Tuning a nanobody against a BlaI/MecI/CopY family regulator

The target, a transcriptional regulator of this family from Iamiaceae: MAERRPTGTLERAVLECVWAAPDGATPGDVRAALGEDLAYTTVMTILRRLWQKDLLTREKRGRAHLYRAKVSEAEFAASGMHRALSTATDGPAALSRFVGGLSEEDERALRQILEELDG

The starting nanobody: QVKLEESGGGLVQAGRSLRLSCAASEHTDGYASIGWFRQAPGKERESVAVIFLYIPKISYADSVKGRFTISRDNAKKTLYLQMNSLKPEDTAVYYCAAFSEEDIFSDSWGQGTQVTVSS

The predicted pose of the binder on its target:
Amino acid sequence: MAERRPTGTLERAVLECVWAAPDGATPGDVRAALGEDLAYTTVMTILRRLWQKDLLTREKRGRAHLYRAKVSEAEFAASGMHRALSTATDGPAALSRFVGGLSEEDERALRQILEELDG
Amino acid sequence: QVKLEESGGGLVQAGRSLRLSCAASEHTDGYASIGWFRQAPGKERESVAVIFLYIPKISYADSVKGRFTISRDNAKKTLYLQMNSLKPEDTAVYYCAAFSEEDIFSDSWGQGTQVTVSS
């Protein structure tokens, strides 16, 4: 059923599994969610790397570790947005394009956030 | 990739302080996080203190909280770890590392500096 994922997208998929599990996820839980054609050791290696990058916490649970997100999905998304702006050659142009592409819902949210910062 | 070089390690008595420095060959603005990690003999490498560059978050290991302080000097391209009230349990090789969000397999690590705390 599940096809092989491109390199890099598997790490993101593993992270998303942990974000979806507020009580934590073991390598077995992640494997069950993503497809059991994945090797258990592959999932375990990715979880360890995410933990080493301080994106996850872990605790022993029997013979495996239980992983929890240390950085929320919203924090991770915001981090990427800030980094993209800070590394753009023309930051103001990049920001203008980003704002111009917002949905009505996101534009409204942005206006409210900016208003709160003024106050 | 940025090159990272640690300094400031050595032999120190318990209760004393050390300050580690990590010189970066270029600005780390393109990275998602930068931090200090340590590996004691026979143990896995663990995070000690991490600055998430685009999130208002600094993370410390529970074992060092209140004793260690991470800081940056962007003008000098240098990361610091102030280690106060050192304990023999803090004995380890300390590494500086910078992590990319886009390619979580693409990490930059220093060579490490030994810290030995005698009782």

Residues are numbered straight along each chain, without an antibody scheme. The site is mostly helical, taking in the target's Gln52 and Lys53, the stretch from Glu75 to Ser86, and loop residues such as Asp54, Lys70 and Val71. The nanobody approaches with its CDR2 and CDR3 loops and part of its framework.

Every structure and outcome here is computed, and none has been checked by experiment. Each mutant is built on the working design, the best so far, and compared with it.

1. What happens to binding if we go with A32D? Very little: predicted binding is roughly unchanged. In CDR1, Ala32 only grazes the target's Arg83, whereas aspartate forms a salt bridge with it. Elsewhere, contacts are gained around CDR2 and one is lost from CDR3. With no net benefit, the starting sequence remains the working design.

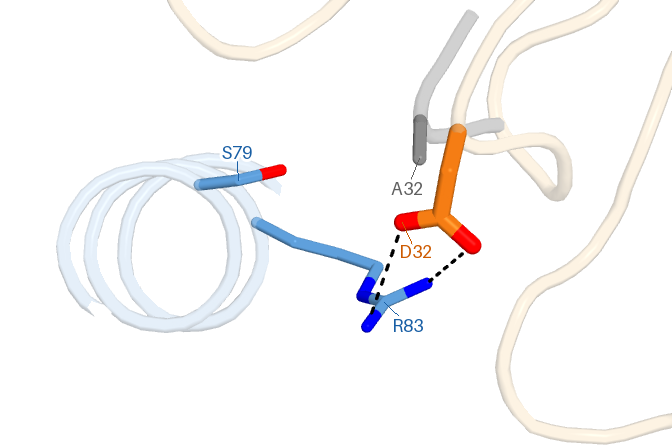
A32D beside target Ser79 and Arg83, with the old side chain gray, the new one orange and target residues blue. These views use one predicted model apiece and draw its polar contacts as dashes; only those that persist from model to model count as bonds in the text.

2. Does F52Y/E101W/E102D reduce affinity for the target? No, predicted affinity increases. In CDR3, Glu101 touched only the target's Phe76, while tryptophan lies against Leu55, Val71, Phe76 and Ser79, a largely greasy patch suited to a broad ring. In CDR2, Tyr52 keeps phenylalanine's contact with target Val71 and hydrogen-bonds to target Asp54. The shorter Asp102 gives up a salt bridge to target Arg83. The swaps share the credit, and all three enter the working design.

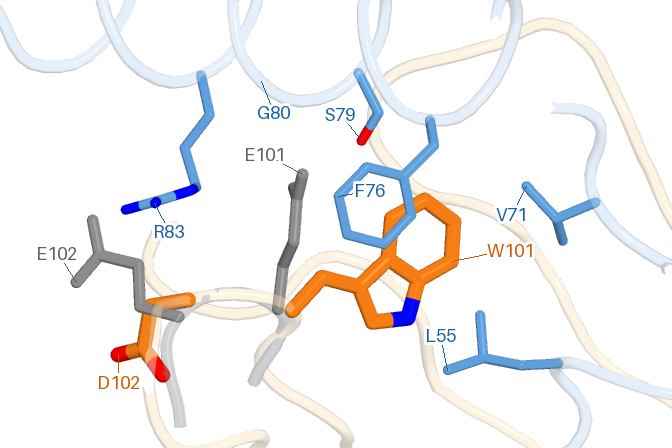
E101W and E102D among target Leu55, Val71, Phe76, Ser79 and Arg83.

3. Should we worry that Y54L might wreck binding? It is predicted to weaken it. Leucine at this CDR2 position meets the same target residues as tyrosine: Ser79, His82 and Arg83. The contacts alone don't explain the drop, though a flat ring may cover that helix surface better. Tyr54 stays.

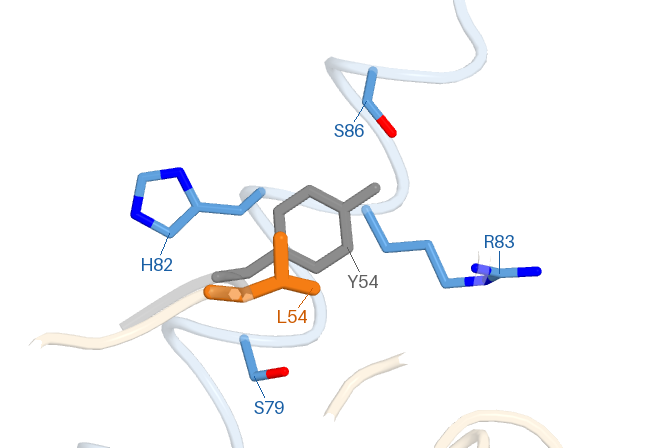
Y54L with target Ser79, His82, Arg83 and Ser86.

4. Compared with the working design, does D107Y bind better? No, modelled binding declines. Asp107 in CDR3 only brushes the target's Lys53 here, and tyrosine finds no lasting partner. Losing a negative charge near that lysine may be the cost, so we keep aspartate.

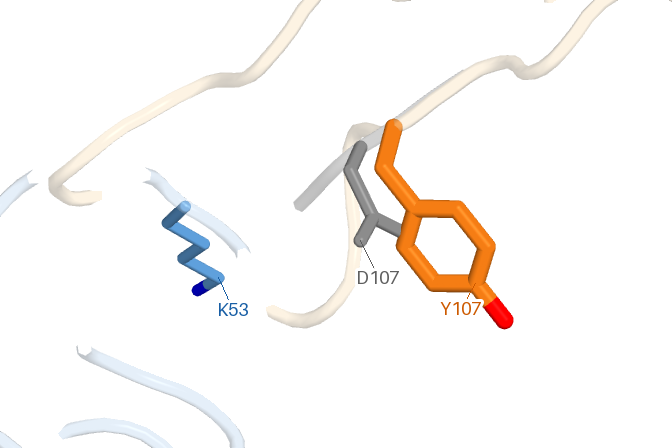
D107Y near target Lys53.

5. What does Y52L do to binding? It gets weaker in the prediction. Tyr52 hydrogen-bonds to the target's Asp54 and rests on its Val71, while leucine holds on to neither. The binder's Lys57 also loses its bonds to target Lys70 and Glu75, hinting that the ring helps seat the rest of CDR2. The swap is dropped.

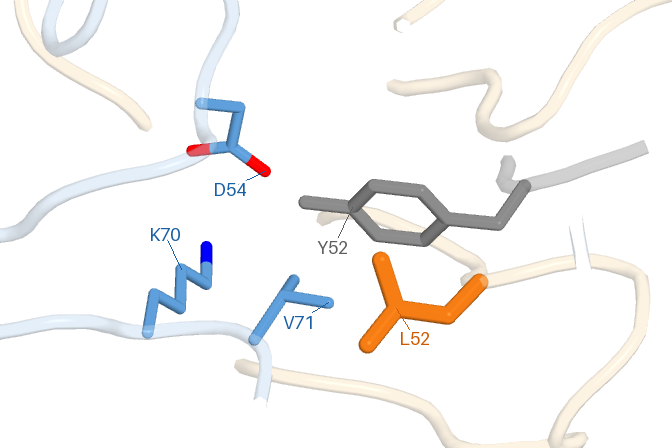
Y52L with target Asp54, Lys70 and Val71.

6. Does Y52N/Y54Q/S59Q lower affinity? Yes, predicted affinity falls sharply. These CDR2 swaps replace the two rings that lay against target Val71 and the Ser79 to Arg83 stretch, plus a serine that hydrogen-bonded to target Lys70. The mutant cannot be placed reliably on the target, so its new contacts are unknown and no single swap can be blamed. The working design stands.

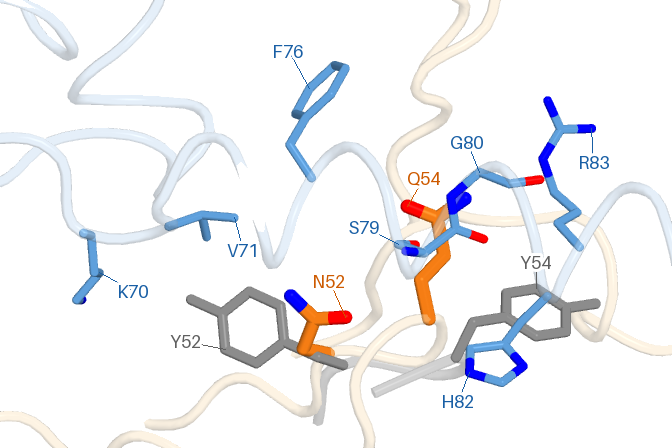
Y54Q and Y52N laid onto the earlier design's pose, near target Val71, Ser79, His82 and Arg83.

7. Is there reason to fear I55D? Yes, binding is expected to worsen. Ile55 in CDR2 nestles against the target's Glu75, Ala78 and Ser79. Aspartate trades that nonpolar contact for a negative charge close to Glu75, which probably repels it. Isoleucine stays.

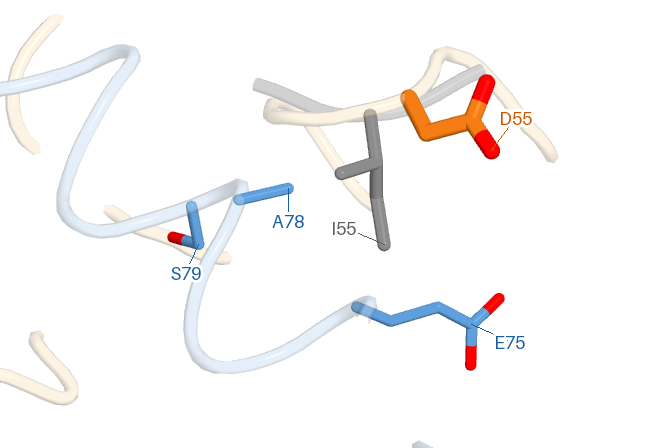
I55D beside target Glu75, Ala78 and Ser79.

8. Does the D103P version improve on the working design? Yes, computed binding improves. Asp103 in CDR3 skims the target's Thr7, and proline just as lightly skims its Glu11 and Lys53. The binder's Phe99 gains contact with target Asp54, while several other contacts disappear. None of this clearly explains the gain, though proline may stiffen the loop in a useful shape. D103P joins the working design.

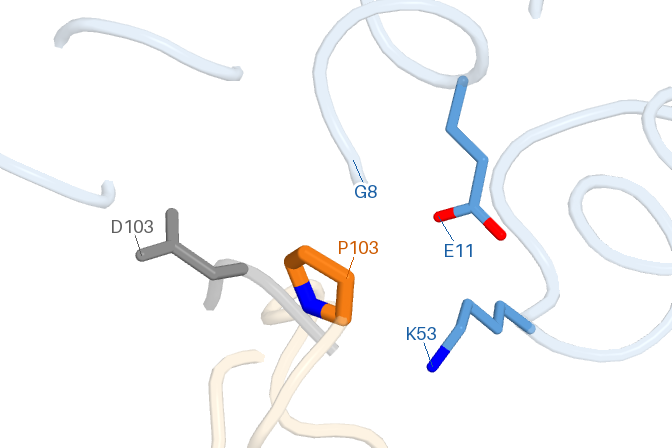
D103P with the old binder laid onto the new pose, near target Gly8, Glu11 and Lys53.

9. What happens if we go with D107Q? Predicted binding gets weaker. Asp107 now has a salt bridge to the target's Lys53, which neutral glutamine replaces with a glancing touch on target Gln52. As with tyrosine, the missing charge is the likely cause, and Asp107 stays.

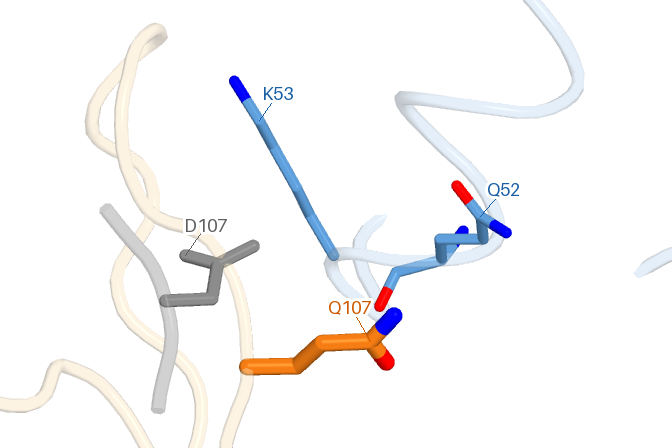
D107Q with target Gln52 and Lys53.

10. Does A32D reduce affinity on the current background? No, modelled affinity rises. Alanine has only faint contact with target Ser79, and aspartate again forms a salt bridge to target Arg83. The binder's Ser100 also gains a backbone hydrogen bond to target Lys53. Why does the swap pay now? Perhaps because Glu102, once Arg83's partner, has since been replaced, although other swaps came in too. A32D is carried forward.

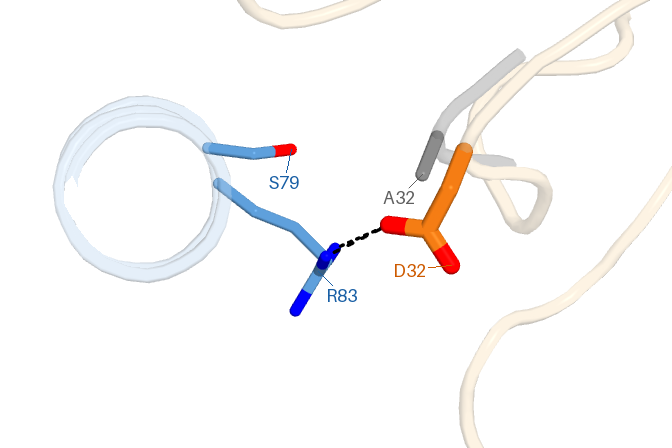
A32D beside target Ser79 and Arg83.

11. Should we worry about Y52N on its own? Yes, binding is predicted to worsen greatly. Tyr52 leans on the target's Val71, while the small, polar asparagine makes no sustained contact, and new hydrogen bonds elsewhere don't compensate. Taken with the leucine mutant, this suggests the position needs a ring's reach. We keep Tyr52.

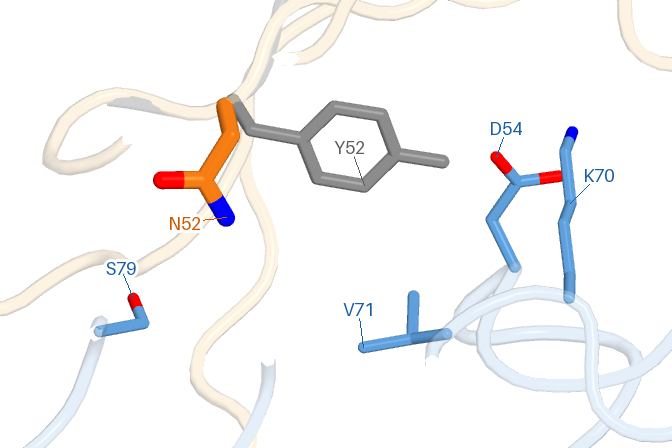
Y52N with target Asp54, Lys70, Val71 and Ser79.

12. Does F99I bind better than the working design? No, predicted binding declines. Phe99 in CDR3 spans the target's Gln52, Lys53 and Asp54, whereas isoleucine reaches only Lys53. The backbone hydrogen bond from the binder's Phe105 to that lysine goes too. The smaller, branched side chain seems a poorer fit, so Phe99 stays.

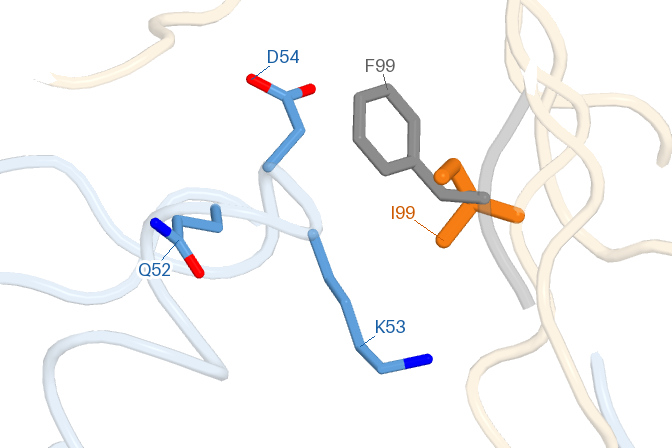
F99I against target Gln52, Lys53 and Asp54.

13. What becomes of binding with W101T? It gets much weaker in the model. Of tryptophan's target partners, Leu55, Val71, Phe76 and Ser79, threonine retains only Phe76, probably leaving the greasy patch poorly covered. This single swap supports a major role for Trp101, which we keep.

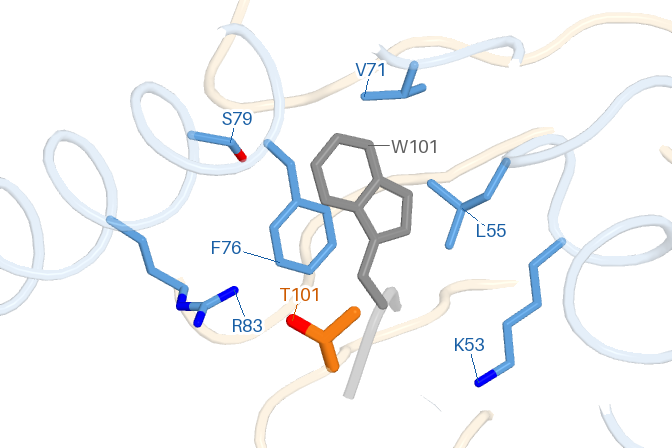
W101T among target Leu55, Val71, Phe76 and Ser79.

14. Does Y54W reduce affinity? No, computed affinity holds about steady. Tryptophan keeps tyrosine's contacts with target Ser79, His82 and Arg83 and extends to Ser86. Since leucine did worse, an aromatic face seems to matter here, with no reward for extra size. The working design keeps Tyr54.

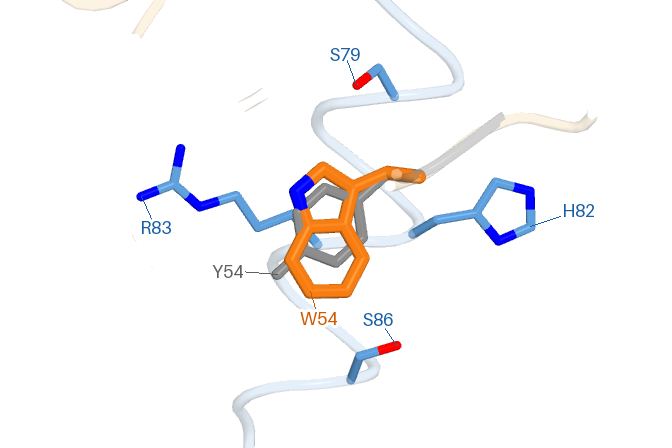
Y54W along target Ser79, His82, Arg83 and Ser86.

15. Might Y54W/W101Y/D107Q wreck binding? Yes, the predicted loss is large. Trp54 again reaches target Ser86. Tyr101 holds target Leu55 and Phe76 but lets go of Val71 and Ser79, and Gln107 forfeits the salt bridge to target Lys53, which also loses its backbone hydrogen bonds with CDR3. Y54W alone was neutral and D107Q hurt earlier, so positions 101 and 107 are the likelier causes, in unknown shares. None of the swaps is kept.

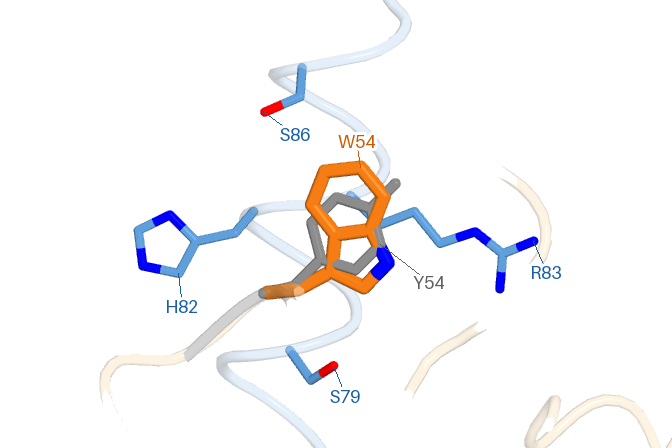
Y54W with target Ser79, His82, Arg83 and Ser86.

16. Set against the working design, has F99Y improved binding? No, predicted binding drops steeply. Tyrosine still lies against the target's Gln52 and Lys53 and adds a hydrogen bond to the Gln52 backbone, but it loses target Asp54. As with isoleucine, the Phe105 backbone bond to target Lys53 also vanishes. Fitting in the hydroxyl may shift the loop, and Phe99 stays.

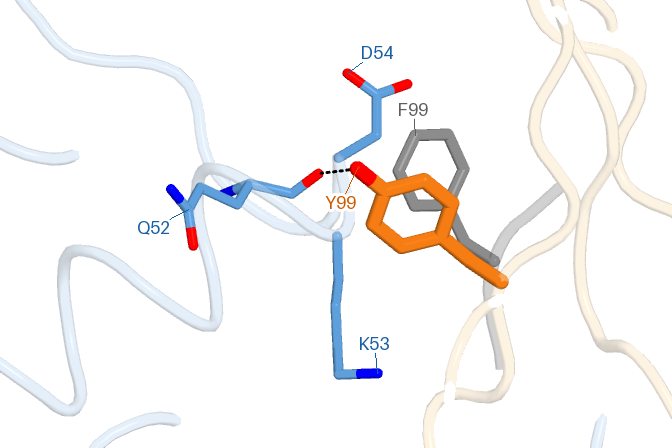
F99Y against target Gln52, Lys53 and Asp54.

The best design is mutant 10, which carries A32D/F52Y/E101W/E102D/D103P. It is predicted to bind far better than the start, with a confidently modelled interface.

Its sequence: QVKLEESGGGLVQAGRSLRLSCAASEHTDGYDSIGWFRQAPGKERESVAVIYLYIPKISYADSVKGRFTISRDNAKKTLYLQMNSLKPEDTAVYYCAAFSWDPIFSDSWGQGTQVTVSS

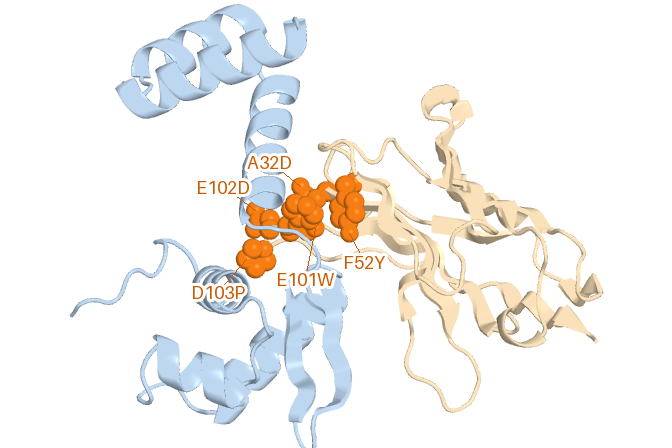
The whole final complex, with the target pale blue, the binder pale orange and side chains that differ from the start as orange spheres.

So what does this target want? The predictions favor a binder built around aromatic rings: tryptophan at 101 over the target's Leu55, Val71 and Phe76, phenylalanine at 99 across its Gln52 to Asp54, tyrosine at 52 on its Val71, and tyrosine or tryptophan at 54 along its Ser79, His82 and Arg83. They also favor nonpolar isoleucine at 55, proline at 103, and aspartates at 107 and 32 facing target Lys53 and Arg83, though Asp32 helps only on the later background.

They argue against replacing those rings with smaller aliphatic or polar side chains, adding a hydroxyl at 99, neutralizing 107, or putting a negative charge beside target Glu75. A new hydrogen bond or salt bridge is no guarantee of a predicted gain, so judge each by what happens to the contacts around it.